An asparagine sits in a loop at the edge of a hydrophobic helical surface, offering both its side chain and its backbone for hydrogen bonds. It marks this site on the putative RNase MJ0127 from Methanocaldococcus jannaschii, and the binder is a 126-residue nanobody. All structures and outcomes here are computed, and none is measured in an assay.

Target sequence: MPKKDVRAFLYDILENMKDIIDFTNDMTFDEFLKDKKTQKAVIRSLEVIGEAVKNLPEDFINKYPQVPWKGMARLRDKLIHHYFGINYEIIWDIVINKVPNDIKEIEEIIKDIEGEDENSI

Starting nanobody: EVQLVESGGGVVQPGGSLRLSCAASGFTLSNYAMYWYRQAAGIERELIASINRADKGYYVKSVKGRFTISRDNSENTMYLQMNSLRAEDTGLYYCAKLRGEGFDSIDEPYGELYYWGQGTLVTVSS

Here is the predicted structure of the unmutated complex.
């Protein structure tokens, strides 16, 4: 079913977002700038998120515009081609601001989808 | 139009305190992460503190434990409380907001990443 496929991608997105939070927990920005291993882990997680977003149906992403789906996909494309030329200030903003909010929004979307399945009769 | 106006800078002795303000207009401050940068003479601007949409503060090591970022959403104003000031804290302090969505700005030239205020000067000297 399309909803089962969508949920699998949403859970993959959500888990990678939670990984970013775990990787950067209690870290300062100047620590992040010096930690190449964490930088690579965060960037890899963002790439996986963007790839999973590309598998979401167009009508689904239009139904939930509160998540910046297309922005996540574009970020992945930029990271693949320009990983040495990226602004780590922006990666940090994504970590501290965008990811925590998007986790909450995606959790609410999953609840909405699961509620629809319960009411399908 | 997005505008940021810093205030509260001044001259203070080592160990003293200052409270900087960043008054925002043209956007709702609580909807965005906000940043404090400082610039000492002859040095590039450096990020020192940020606050996310959930009001969680983030700090670089040199100011952690001494500085507190906060905001008052009813006044559309961000603050930086600076305690235990040191000579090396002397500089021009700027608040900042990203111009674009974070996802789209990853490869923009550095000088185009933010809206900046004019800065407020902090001098720590005896």

Numbering is sequential along each chain and follows no antibody scheme. The nanobody's CDR3 meets that asparagine, target Asn87, and spreads over target Leu75, Lys78 and Ile90. CDR1 and CDR2 face target Asp93, Ile96 and Asn97, while the framework reaches target Phe29 to Glu31.

## Mutant 1: S105L/I106V

In CDR3, Ser105 rests on target Ile90. Its neighbor Ile106 hydrogen-bonds to target Asn87 through its backbone and sits among target Leu75, Lys78, Ile86, Ile90 and Ile91. S105L/I106V is expected to improve binding and becomes the running best.

Val106 keeps the same partners, while Leu105 stays on target Ile90 and adds a backbone hydrogen bond to Asn87. Leucine probably suits this hydrophobic surface better than serine, though neither mutation is isolated.

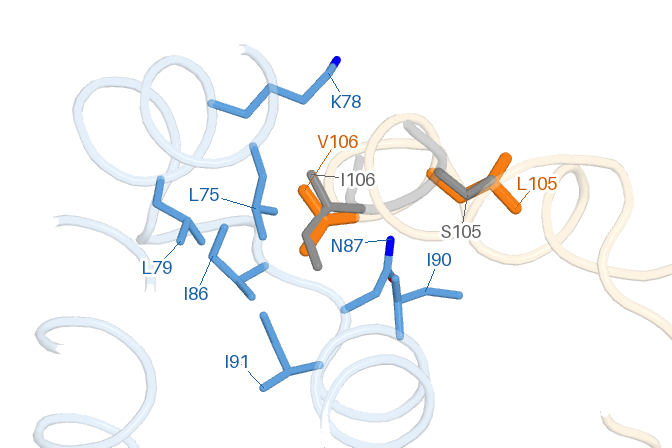
S105L/I106V near target Leu75, Asn87 and Ile90, with old side chains gray, new ones orange and target residues blue. Each close-up shows one of several predicted models, with close polar atoms joined by dashes; a bond that most other predictions lack is treated as absent in the text.

## Mutant 2: Y35L

Tyr35 in CDR1 lies against target Asp93 and hydrogen-bonds to it. Bearing Y35L, the binder is predicted to bind far less strongly, and Tyr35 stays.

No reliable complex emerges. Leucine is shorter and has no hydroxyl to offer the carboxylate, which may explain the loss.

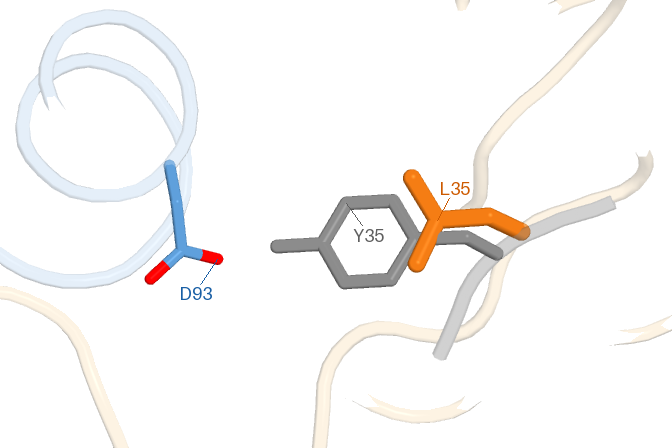
Y35L beside target Asp93.

## Mutant 3: A33T

Ala33, also in CDR1, touches target Asn97. With A33T, the modelled binder ends up binding far worse, so alanine is retained.

The nanobody cannot be placed with confidence. One inference is that a branched side chain crowds a space suited to a methyl group.

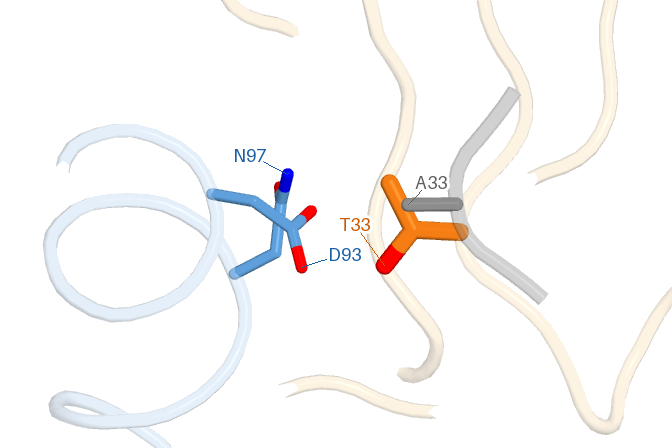
A33T beside target Asp93 and Asn97.

## Mutant 4: Y58P/F103Y/D107L/E108Y

Tyr58 in CDR2 leans on target Ile96. In CDR3, Phe103 covers the target patch around Pro68, Gly71 and Leu75, Asp107 pairs with target Lys78, and the Glu108 backbone bonds to target Asn87. In this model, Y58P/F103Y/D107L/E108Y appears to leave the binder far worse at binding, and the set is dropped.

There is no dependable pose to inspect. Proline may distort CDR2 and leucine cannot form the salt bridge, but their effects are not separated.

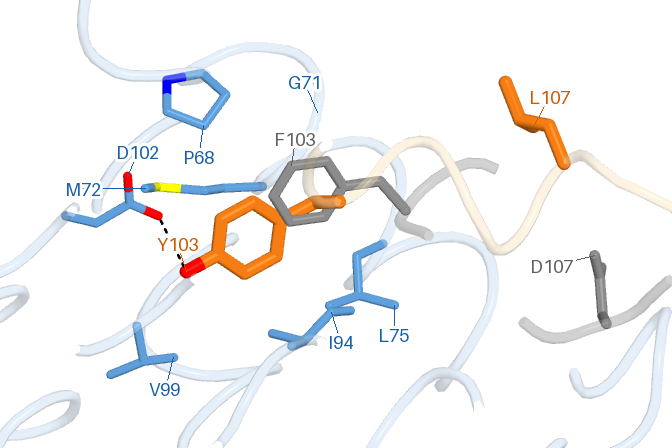
F103Y/D107L, with target Pro68, Met72, Leu75 and Asp102.

## Mutant 5: R53T/G102P/E108Y/Y110R

Arg53 in CDR2 hydrogen-bonds to target Asn97, as the Glu108 backbone does to target Asn87. In CDR3, Gly102 only grazes target Ile90, Asp93 and Ile94, and Tyr110 scarcely reaches target Glu89. Taken together, R53T/G102P/E108Y/Y110R appears to favor predicted binding, and all four carry forward.

Thr53 and Tyr108 preserve the hydrogen bonds. Pro102 now sits against target Asp93, Ile94 and Lys98, and Arg110 forms a salt bridge with target Glu89. Closer packing, a stiffer loop and charge pairing could each contribute.

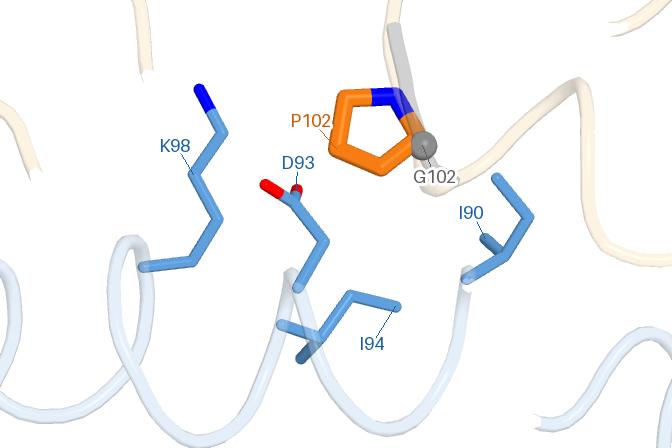
G102P among target Ile90, Asp93, Ile94 and Lys98.

## Mutant 6: V106Y

Binder Val106 nestles among target Leu75, Lys78, Ile90 and Ile91, its backbone bonded to Asn87. V106Y is expected to weaken binding and is not kept.

Tyr106 reaches target Leu79 and the His82 backbone but leaves Ile90 and Ile91. Binder positions 105, 106 and 108 all lose their hydrogen bonds to target Asn87, suggesting that the bulky ring displaces the loop.

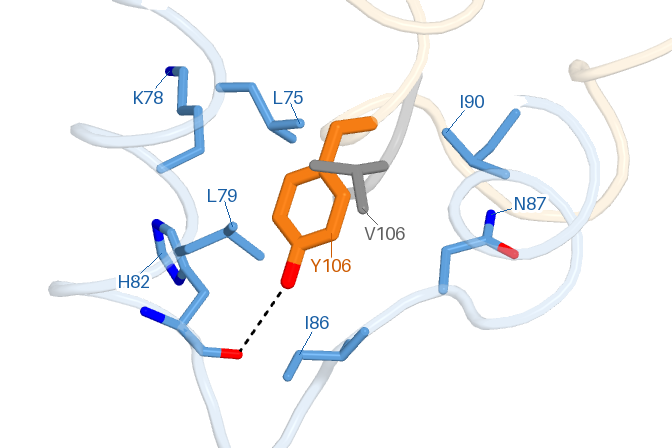
V106Y near target Leu79, His82, Asn87 and Ile90.

## Mutant 7: Y58A/V106I

Binder Tyr58 covers target Ile96, and binder Val106 occupies the hollow beside target Asn87. Bearing Y58A/V106I, the binder is predicted to bind less strongly, so the running best stands.

Ile106 keeps valine's contacts, whereas Ala58 hardly reaches target Ile96. The missing ring is a plausible cause, although isoleucine may share the cost.

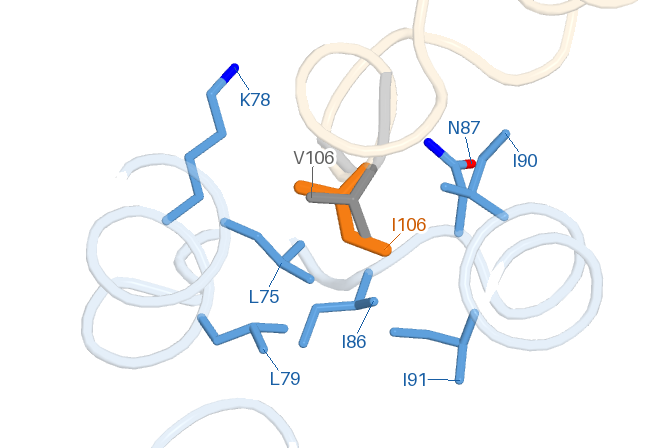
V106I among target Leu75, Ile86, Asn87 and Ile91.

## Mutant 8: L113S

Leu113 in CDR3 contacts target Asn87, Glu89 and Ile90. As for L113S, the modelled binder ends up binding about as well as before, and leucine stays.

Ser113 makes little contact, and some CDR3 hydrogen bonds to target Asn87 disappear, though the backbone-to-backbone bond from Val106 survives. New hydrogen bonds from binder Tyr37 and Thr53 to target Glu89 and Asn101, respectively, may compensate.

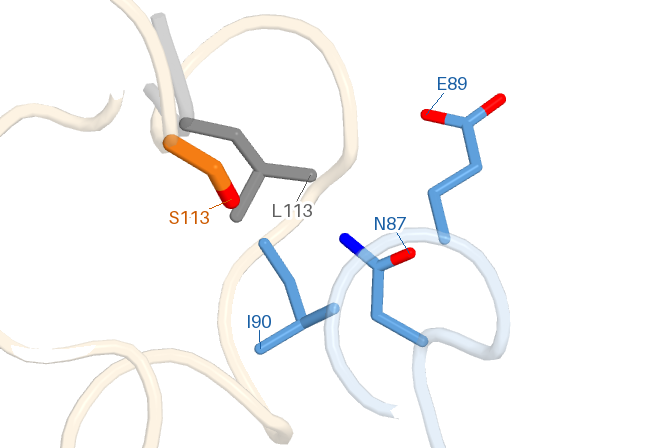
L113S beside target Asn87, Glu89 and Ile90.

## Mutant 9: T53S

Thr53 in CDR2 bonds to target Asn97 through both backbone and side chain. Taken on its own, T53S appears neutral for predicted binding, and threonine is retained.

Ser53 makes the same bonds, so threonine's extra methyl group probably adds little.

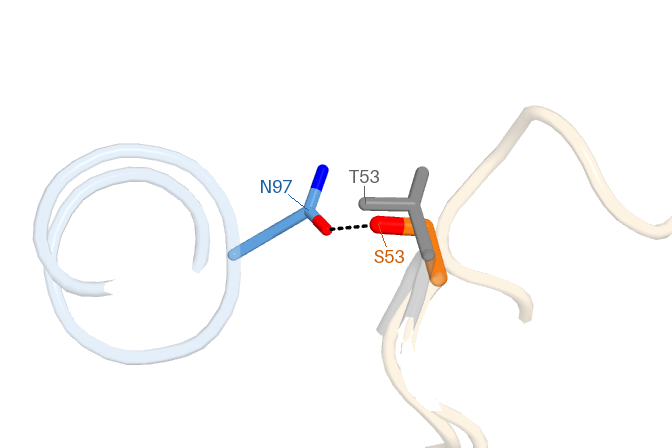
T53S beside target Asn97.

## Mutant 10: F103W

Phe103 in CDR3 lies across target Pro68, Gly71, Met72, Leu75, Ile94 and Lys98. F103W is expected to improve binding slightly and joins the running best.

Trp103 covers much the same patch, without target Met72 and Ile94 in this pose. A broader ring may suit the space over target Gly71, but the contacts do not explain the gain.

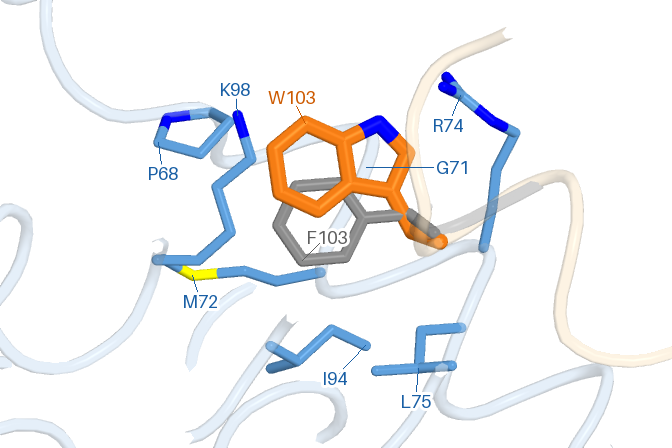
F103W against target Pro68, Gly71, Leu75 and Lys98.

## Mutant 11: A33Q/W103Q

Binder Ala33 touches target Asn97, and binder Trp103 spans target Pro68, Gly71, Leu75 and Lys98. Bearing A33Q/W103Q, the binder is computed to bind far less strongly, and neither mutation is kept.

Gln33 gains a hydrogen bond to target Asp93, but binder Tyr35 and Leu98 lose their packing there. Gln103 retains only target Gly71 and Leu75, and binder Glu101 loses its salt bridge to target Lys98. Crowding in CDR1 and lost aromatic surface are both plausible causes.

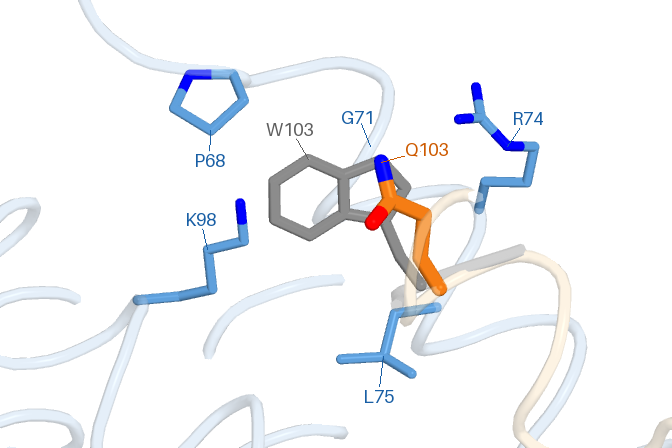
W103Q near target Pro68, Gly71, Leu75 and Lys98.

## Mutant 12: A33Y/Y35K/Y59A/V106N

Binder Ala33 and Tyr35 meet target Asn97 and Asp93, Tyr59 in CDR2 brushes target Thr28 and Phe29, and binder Val106 fills its hollow. In this model, A33Y/Y35K/Y59A/V106N appears to leave the binder far worse at binding, and the running best is unchanged.

The pose is too uncertain to read. Positions 33 and 35 each look sensitive on their own, and asparagine at 106 would put a polar group among hydrophobic ones, so several causes are possible.

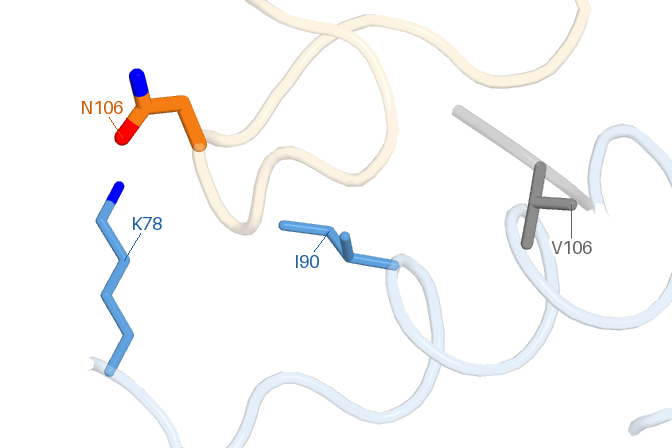
V106N near target Lys78 and Ile90, with the old binder laid onto the new pose.

## Mutant 13: E101D

Glu101 in CDR3 forms a salt bridge with target Lys98. With E101D, the modelled binder ends up binding slightly better, and the mutation carries forward.

The shorter Asp101 gives up that bridge and only skims target Arg74, while binder Pro102 loses contact with target Ile94. These changes do not account for the improvement.

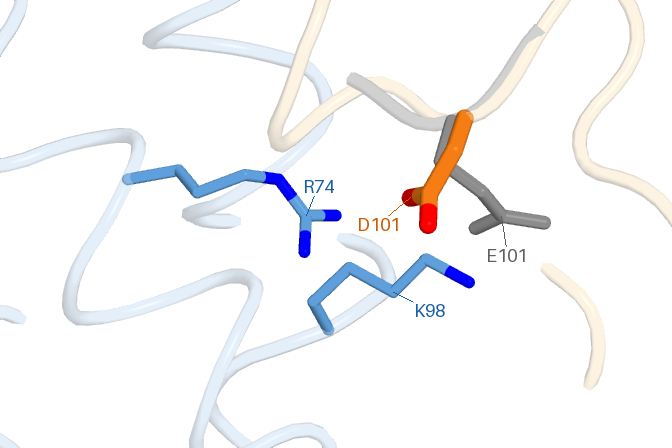
E101D with target Arg74 and Lys98.

## Mutant 14: R110L

Arg110 in CDR3 pairs with target Glu89. Taken on its own, R110L appears to disfavor predicted binding, so arginine stays.

Leu110 is barely in reach of target Asn87 and Glu89. Binder Thr53 also loses its hydrogen bonds to target Asn97, while binder Tyr35 gains one there. The cost may reflect both the lost charge and this wider shift.

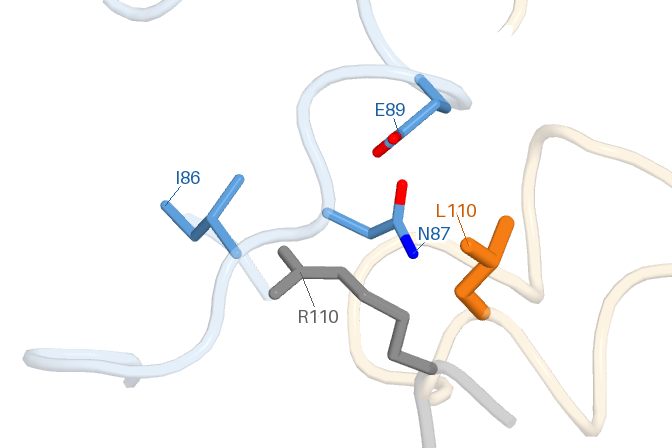
R110L near target Ile86, Asn87 and Glu89.

## Mutant 15: W103Y

In the running best, Trp103 contacts target Pro68, Gly71, Met72, Leu75, Ile94 and Lys98. W103Y is expected to leave binding about as it is, and tryptophan is retained.

Tyr103 covers the same residues and adds a hydrogen bond to target Asp102. Losses elsewhere may offset this: the backbone bond from binder Asp104 to target Lys78, and the salt bridge from binder Arg110 to target Glu89.

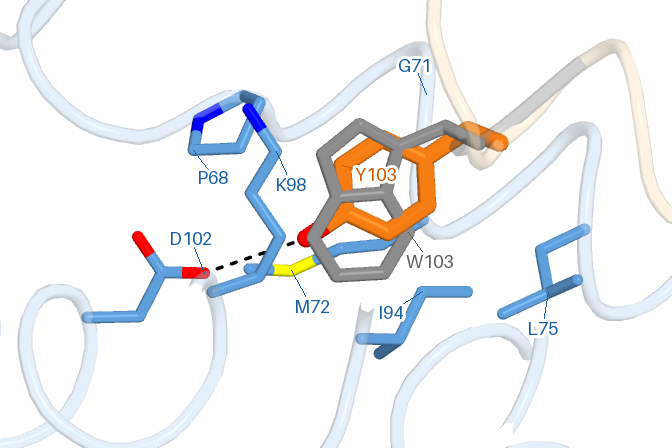
W103Y among target Pro68, Leu75, Lys98 and Asp102.

## The resulting design

The best design overall carries R53T/E101D/G102P/F103W/S105L/I106V/E108Y/Y110R. It is predicted to bind far better than the start, with a confidently modelled interface.

Final nanobody: EVQLVESGGGVVQPGGSLRLSCAASGFTLSNYAMYWYRQAAGIERELIASINTADKGYYVKSVKGRFTISRDNSENTMYLQMNSLRAEDTGLYYCAKLRGDPWDLVDYPRGELYYWGQGTLVTVSS

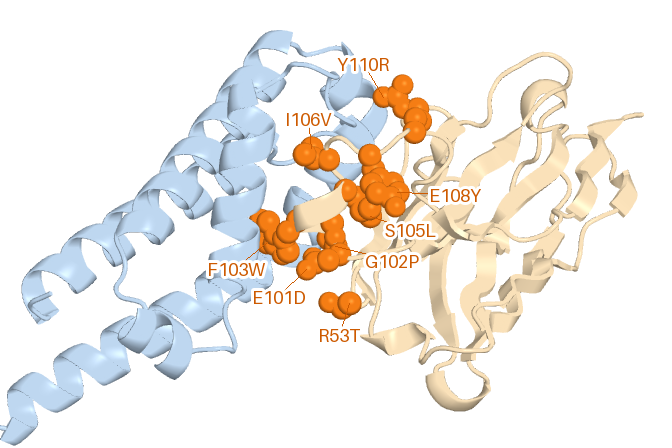
The final complex, with the target pale blue, the binder pale orange and side chains that differ from the start as orange spheres.

## What the target favors

The predictions favor a CDR3 whose backbone bonds to target Asn87, with a compact hydrophobic side chain such as valine at binder position 106 and leucine beside it at 105. Binder position 103 suits an aromatic ring over target Gly71 and Leu75, with tryptophan slightly ahead of phenylalanine and tyrosine about level with tryptophan. Around this core, binder Asp104, Asp107 and Arg110 complement target Arg74, Lys78 and Glu89, although only Arg110 is tested alone.

Along the target helix from Asp93 to Asn97, the favored binder has a small Ala33, a hydrogen-bonding Tyr35 and probably a ring at 58. Serine is tolerated at binder positions 53 and 113, and the salt bridge from 101 appears dispensable. The predictions argue against added bulk at 33, loss of the tyrosine at 35, a large ring at 106 and leucine in place of the charge at 110.